Interviewer: What surface of the target does the binder cover?

Designer: A patch of helices and neighbouring loops on a Trichoderma tautomerase cis-CaaD-like domain-containing protein, with both hydrophobic and acidic side chains.

Interviewer: Here is the target sequence: MPHWLVYHPPSAYADDESKDALVKAVTDFYLGIGLPAFYVVINFIKVAHEDFYVGGARRGPDDKPFVRFTINHVAHNYPDDDQIKREAGDAFNQLLTPLMKGKYDWEFHISETDRRLWKINGFTPPEEDSEGQELWAKENSPVPY

And the starting minibinder, 63 residues long: MSEFEREVAKLSPRSRRFVLSSEEYKGMPVNQDILNKVKEAIEKGLDLEKAVQRLIDIYGAGS

A model of the two together, with the target as the first chain:
Amino acid sequence: MPHWLVYHPPSAYADDESKDALVKAVTDFYLGIGLPAFYVVINFIKVAHEDFYVGGARRGPDDKPFVRFTINHVAHNYPDDDQIKREAGDAFNQLLTPLMKGKYDWEFHISETDRRLWKINGFTPPEEDSEGQELWAKENSPVPY
Amino acid sequence: MSEFEREVAKLSPRSRRFVLSSEEYKGMPVNQDILNKVKEAIEKGLDLEKAVQRLIDIYGAGS
């Protein structure tokens, strides 16, 4: 279950079209690797210019916008392998670069959470690659399994 | 049936679903890269199940 927190100033993501472009790219990425669409949750979190600090300095309305992503992967834990983790970072870098380069300064990191600590609508999610997960993908909704 | 199709058919259900999903979304650069890596593994005669499992680990489809 990917949960994206998109921290941005008012000068970035000011219109629905820019938000929709990010949402489509991120959702299609996870659909393309086999996750149900409803697992993808994206929140745009507006941070006032007077509250947005980078390197000890405030990023005002006339400064280049800075967009900060927290990418939470509930139920995906990378093996303790330097190459796998670096290639994972490169994959998200590839996804985001066309949306960010030339427009924004930007930064992301990926956090991990154990799938046993995850609930949706009070359900315990089915095991990965189980018949229950196939049912949830087909229904695009948490259902009894 | 192409060599790609024959080799993908041999994969575990989990690994096969991952590759087929990538084909559905092959218009995206990330999925093009996934498919190219799968094709490269076939051409090199690698253990395809292990190669695809490594990709699943990288892209977050495996947990």
């Amino acid at each position: 279950m990917p949960h994206w927190l998109v921290y941005h100033p008012p000068s970035a993501y000011a219109d629905d079209e820019s938000k929709d472009a990010l949402v489509k790219a991120v959702t299609d990425f996870y659909l393309g690797i086999g996750l149900p669409a409803f697992y993808v949750v994206i929140n745009f979190i507006k941070v006032a210019h007077e509250d947005f600090y980078v390197g000890g300095a405030r990023r005002g309305p006339d400064d280049k916008p800075f967009v900060r992503f927290t990418i939470n992967h509930v139920a995906h834990n990378y093996p303790d392998d330097d190459q796998i983790k670096r290639e994972a970072g490169d994959a998200f870098n590839q996804l985001l670069t066309p949306l960010m380069k030339g427009k924004y300064d930007w930064e992301f990191h990926i956090s991990e959470t154990d799938r046993r600590l995850w609930k949706i609508n009070g359900f315990t999610p089915p095991e990965e690659d189980s018949e229950g997960q196939e049912l949830w993908a087909k229904e695009n909704s948490p259902v009894p399994y | 049936m192409s060599e790609f199709e024959r080799e993908v058919a041999k994969l575990s259900p989990r690994s096969r679903r991952f590759v087929l999903s990538s084909e559905e979304y092959k218009g995206m650069p990330v999925n093009q890269d996934i498919l190219n890596k799968v094709k490269e593994a076939i051409e090199k005669g690698l253990d395809l199940e292990k190669a695809v499992q490594r990709l699943i680990d990288i892209y977050g489809a495996g947990s």

How are swaps judged?

Designer: Each design is compared with the parent sequence, the best so far. All structures and binding effects here come from computation, not measurement.

Interviewer: Binder Ala61, in the tail loop, rests against target Ile33. Is Ala61Leu a stronger or weaker binder?

Designer: Weaker, by prediction. No reliable pose emerges; leucine may be too bulky here.

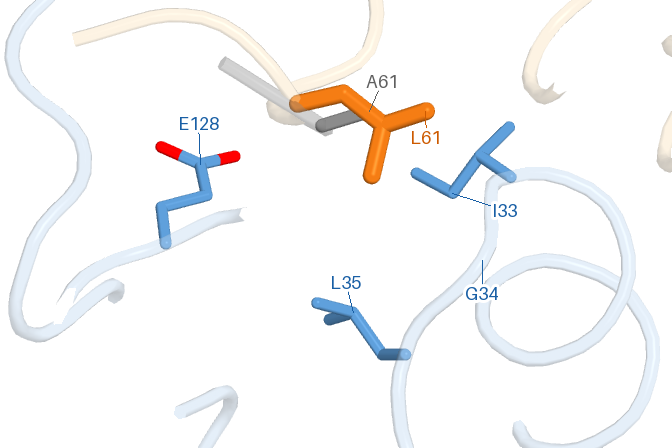
Ala61Leu near target Ile33, Gly34 and Leu35, with the old side chain gray, the new one orange and target residues blue. Throughout, dashed lines are the polar contacts of just the one model drawn; the discussion ignores those that don't recur across predictions.

Interviewer: Binder Arg54, in helix 4, touches target Ile84 and forms a salt bridge with Glu87. Would Arg54Lys lose grip?

Designer: No, its predicted grip stays about the same. Lysine only grazes target Gln83 and Ile84, so the bridge seems dispensable.

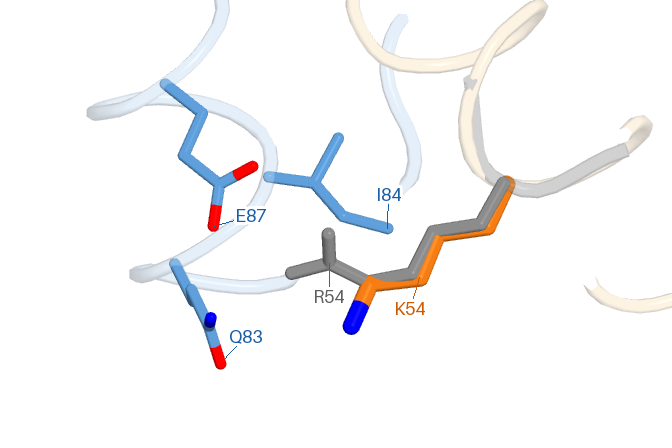
Arg54Lys beside target Gln83, Ile84 and Glu87.

Interviewer: Binder Gly60, ending helix 4, brushes target Ile33 and His76. What does Gly60Asp do?

Designer: It severely impairs modelled binding, leaving no dependable pose. Aspartate may lack room, or be repelled by target Glu128.

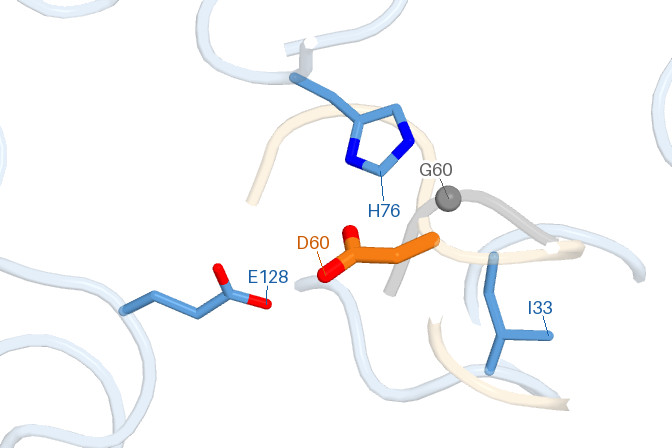
Gly60Asp with target Ile33, His76 and Glu128.

Interviewer: The binder's last residue, Ser63, hydrogen-bonds through its backbone to target Glu128. What would you anticipate from Ser63Ala?

Designer: A predicted improvement, making this the parent sequence. Alanine only skims target residues including Met1, Leu35 and Glu128, so the contacts don't explain the gain.

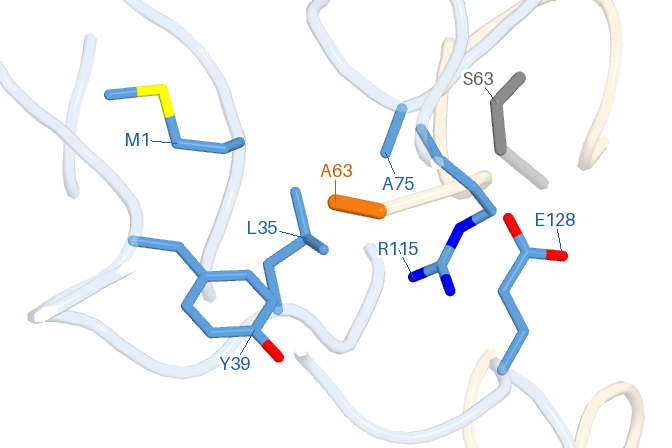
Ser63Ala near target Met1, Leu35 and Glu128, with the old binder laid onto the new pose.

Interviewer: Binder Tyr59, in helix 4, lies against target Phe29, Ile33 and Ala91, while binder Ala63 makes only glancing contacts. How does Tyr59Pro+Ala63Glu alter the interaction?

Designer: The computed interaction is greatly diminished, with no trustworthy pose. Proline could disrupt the helix and glutamate could repel target Glu128, but neither effect is isolated.

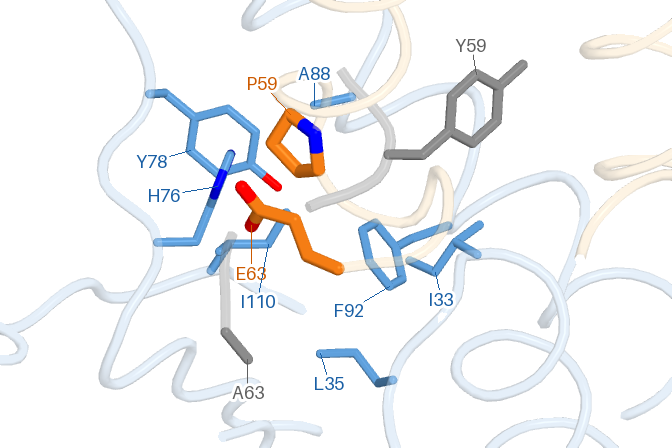
Tyr59Pro+Ala63Glu laid onto the earlier design's pose, near target Ile33, Leu35 and His76.

Interviewer: Binder Tyr25, in helix 2, covers target Asp28, Leu31 and Gly32. Is Tyr25His+Ala63Ser, which also restores the original tail, stronger or weaker?

Designer: Far weaker in the prediction, and its placement is uncertain. It undoes a helpful swap, and histidine may cover that patch less well.

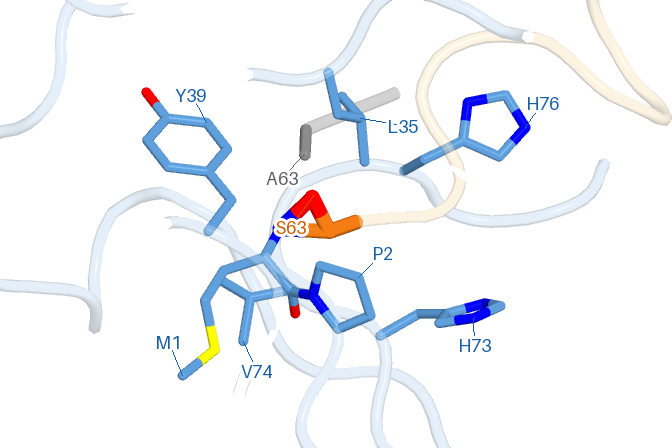
Ala63Ser among target Met1, Leu35 and Tyr39.

Interviewer: Binder Val30, in helix 3, touches target Phe29. Would Val30Asn+Ala63Tyr, also enlarging the lightly engaged tail, lose grip?

Designer: No, the expected grip is similar. Asparagine keeps that contact and hydrogen-bonds to target Gln94 and the Ala91 backbone, while tyrosine meets target Gly34 and Leu35. Losses elsewhere, including binder Asp57's bond to target His76, may offset this. The parent sequence stays.

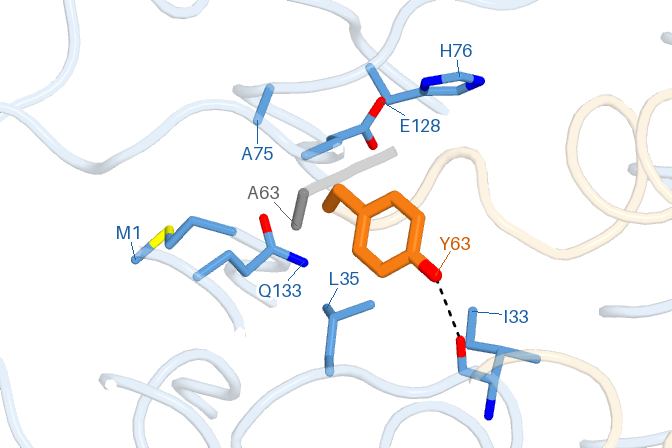
Ala63Tyr near target Met1, Ile33 and Leu35.

Interviewer: Binder Ile34, in helix 3, grazes target Ile33, as does binder Gly60. Explain what Ile34Glu+Gly60Glu does.

Designer: It sharply impairs predicted binding, and no convincing pose appears. An acid at 60 is again suspect, though losing Ile34 might also destabilize the binder.

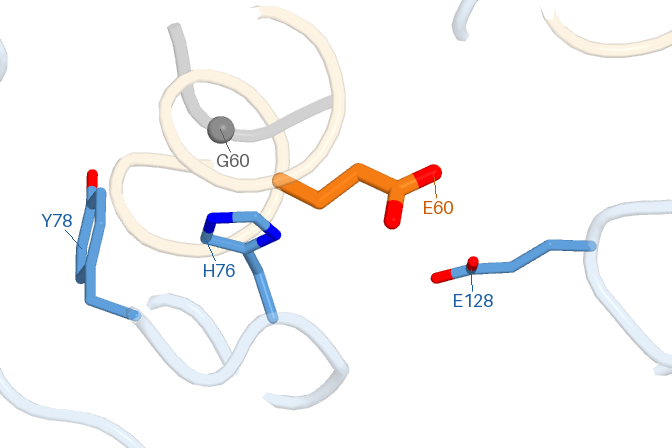
Gly60Glu laid onto the earlier design's pose, near target His76, Tyr78 and Glu128.

Interviewer: Binder Val30 and Ala61 contact target Phe29 and Ile33, respectively. What would you expect from Val30Pro+Ala61Leu?

Designer: A steep computed decline, without a reliable pose. Leucine is already unfavorable alone, and proline may add backbone strain.

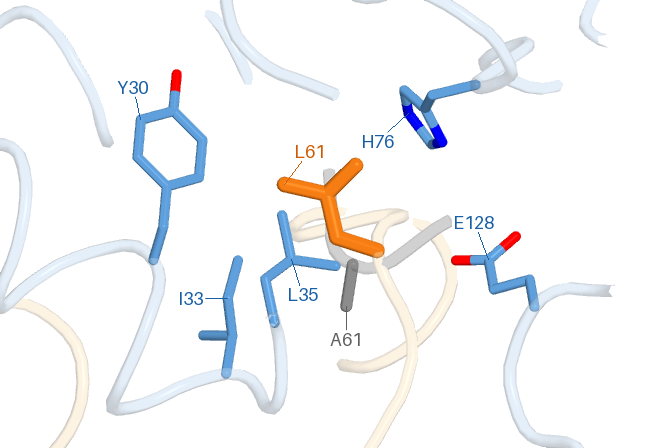
Ala61Leu beside target Tyr30, Ile33 and His76.

Interviewer: Binder Ser21, in helix 2, sits against target Gly32, and binder Tyr59 against the hydrophobic patch around target Phe29. How does Ser21Gly+Tyr59Gln alter the interaction?

Designer: It is greatly diminished in the model, which cannot place the binder confidently. Glycine may loosen the helix, and glutamine gives up aromatic packing; either could matter.

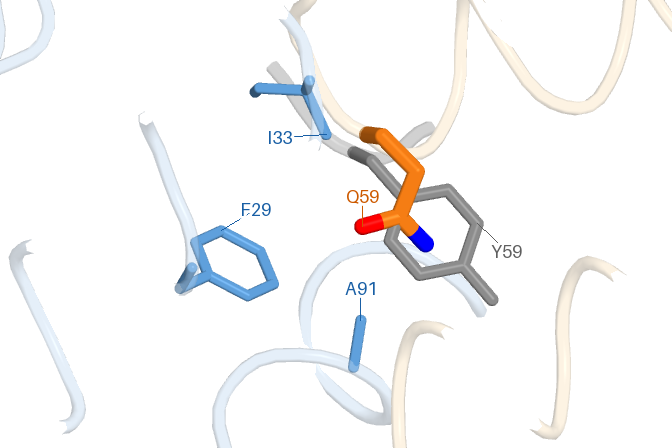
Tyr59Gln with target Phe29, Ile33 and Ala91.

Interviewer: Binder Phe18, in helix 2, contacts target Ile33; binder Asp33, in helix 3, hydrogen-bonds to target Gln94. Is Phe18Trp+Asp33Asn stronger or weaker?

Designer: Much weaker, as modelled. Tryptophan still reaches target Ile33, but asparagine loses the hydrogen bond, and binder Arg17 releases target Gly34. Added bulk or lost charge could be responsible.

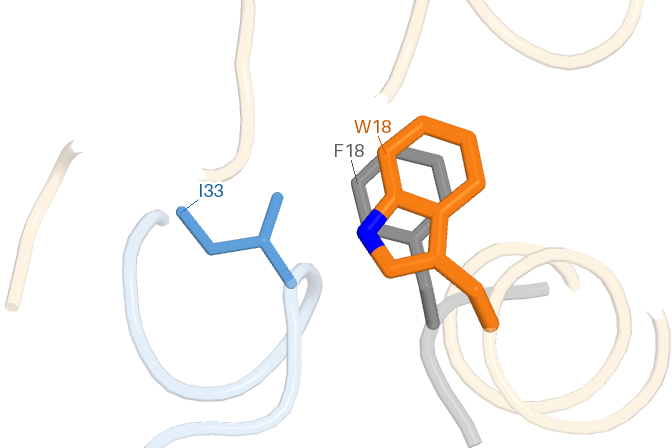
Phe18Trp against target Ile33.

Interviewer: Binder Met28, in the loop before helix 3, leans on target Asp28. Would Met28Asn lose grip?

Designer: No, its predicted grip tightens, and the swap is kept. Asparagine hydrogen-bonds to the target Ala25 backbone and meets Phe29, plausibly anchoring the loop. Binder Arg17 lets go here too, so that loss alone seems tolerable.

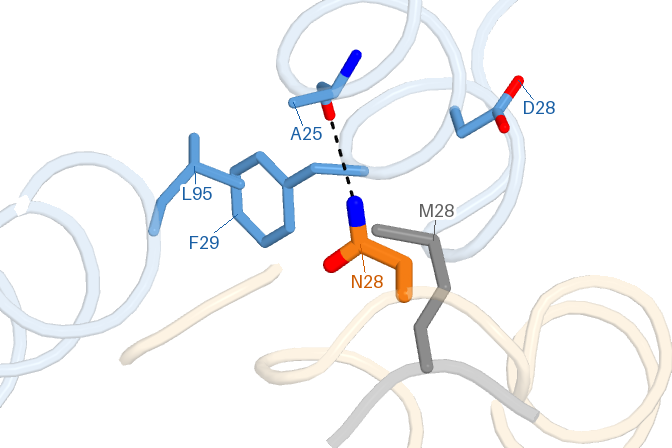
Met28Asn near target Ala25, Asp28 and Phe29.

Interviewer: Binder Phe18 touches target Ile33, and binder Asn31, in helix 3, touches target Gly32. What does Phe18Met+Asn31Ile do?

Designer: It enhances computed binding, and both swaps join the parent sequence. Methionine retains target Ile33, isoleucine spans Phe29 and Gly32, and binder Arg14 and Arg17 gain bonds to the target backbone. Better hydrophobic fit is plausible, though neither swap can be credited alone.

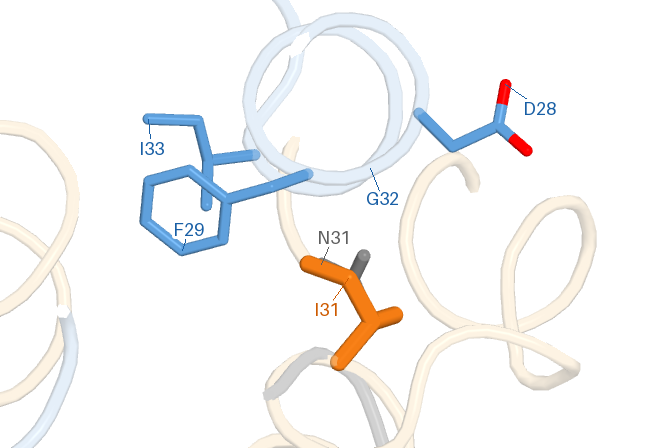
Asn31Ile beside target Phe29, Gly32 and Ile33.

Interviewer: Binder Tyr59 now rests on target Phe29 and Ala91. What would you anticipate from Tyr59Ile?

Designer: A predicted decline. Isoleucine contacts target Phe29 and Ile33 but misses Ala91, and binder Asp33 loses its bond to target Gln94. The ring's longer reach probably matters.

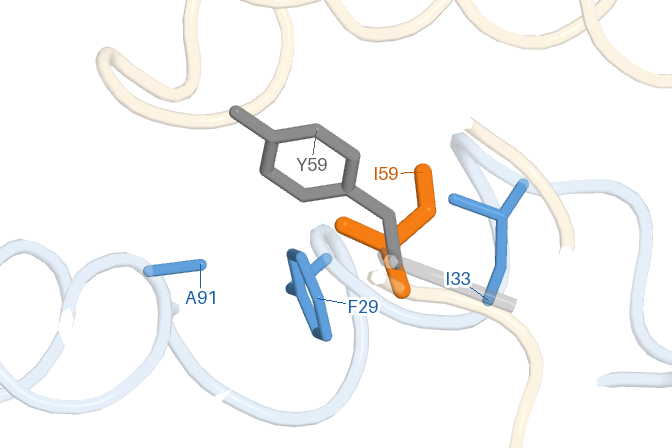
Tyr59Ile with target Phe29, Ile33 and Ala91.

Interviewer: Binder Ile31 covers target Phe29 and Gly32, while binder Asp33 bonds to target Gln94. How does Ile31Glu+Asp33Gln alter the interaction?

Designer: The modelled interaction is greatly diminished. Glutamine keeps the bond, but binder Glu31 and Asn28 both lose target Phe29. Charge beside that ring is a likely cost, although removing the aspartate may contribute.

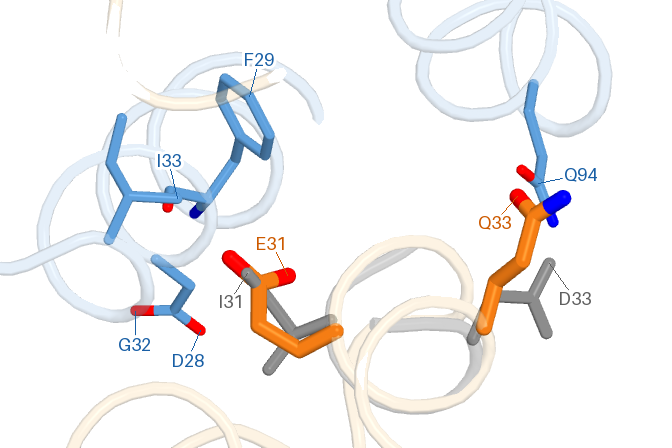
Ile31Glu+Asp33Gln near target Phe29, Gly32 and Gln94.

Interviewer: Binder Ala61 now nestles against target His76 and Tyr78. Is Ala61Gly stronger or weaker?

Designer: Neither; it is predicted about on par. Glycine's contacts are faint, and target His76 trades a hydrogen bond with binder Gly62 for one with binder Asp57, perhaps compensating. Alanine stays.

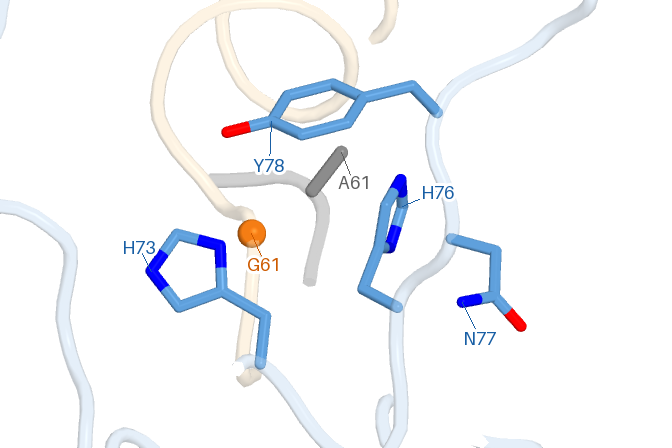
Ala61Gly beside target His73, His76 and Tyr78.

Interviewer: Would Ala61Ser, at that same contact, lose grip?

Designer: No, its computed grip is essentially unchanged, so the parent sequence stands. Serine touches target Tyr78 and is presumably small enough to fit.

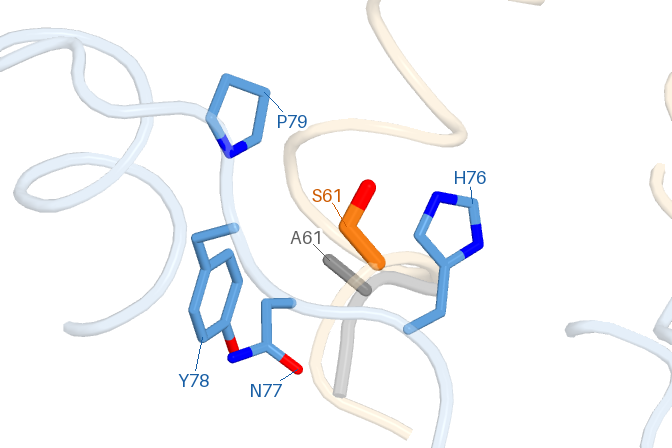
Ala61Ser near target His76, Tyr78 and Pro79.

Interviewer: Which design is best overall?

Designer: Phe18Met+Met28Asn+Asn31Ile+Ser63Ala, predicted to bind far better than the start, with a confidently modelled interface. Its sequence is: MSEFEREVAKLSPRSRRMVLSSEEYKGNPVIQDILNKVKEAIEKGLDLEKAVQRLIDIYGAGA

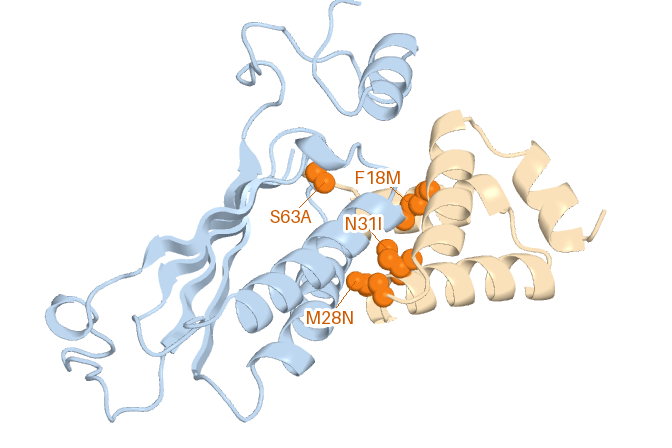
The final complex, with the target pale blue, the binder pale orange and side chains that differ from the start as orange spheres.

Interviewer: What does this target want from a binder?

Designer: The predictions favor close, largely hydrophobic coverage of target Phe29, Gly32 and Ile33. On the binder, that means tyrosine at 59, methionine at 18 together with isoleucine at 31, and probably tyrosine at 25. Hydrogen bonds surround this patch: binder Asn28, Arg14 and Arg17 reach the target backbone, and binder Asp33 reaches target Gln94. Toward the tail, they favor glycine at 60, a small residue at 61 and alanine over serine at 63, while the salt bridge from binder Arg54 appears optional.

They disfavor an acid at binder position 60, leucine at 61 and isoleucine at 59. Proline at 30 or 59, glutamate at 31, 34 or 63, tryptophan at 18 and replacing Asp33 also look risky, though that evidence comes only from paired swaps.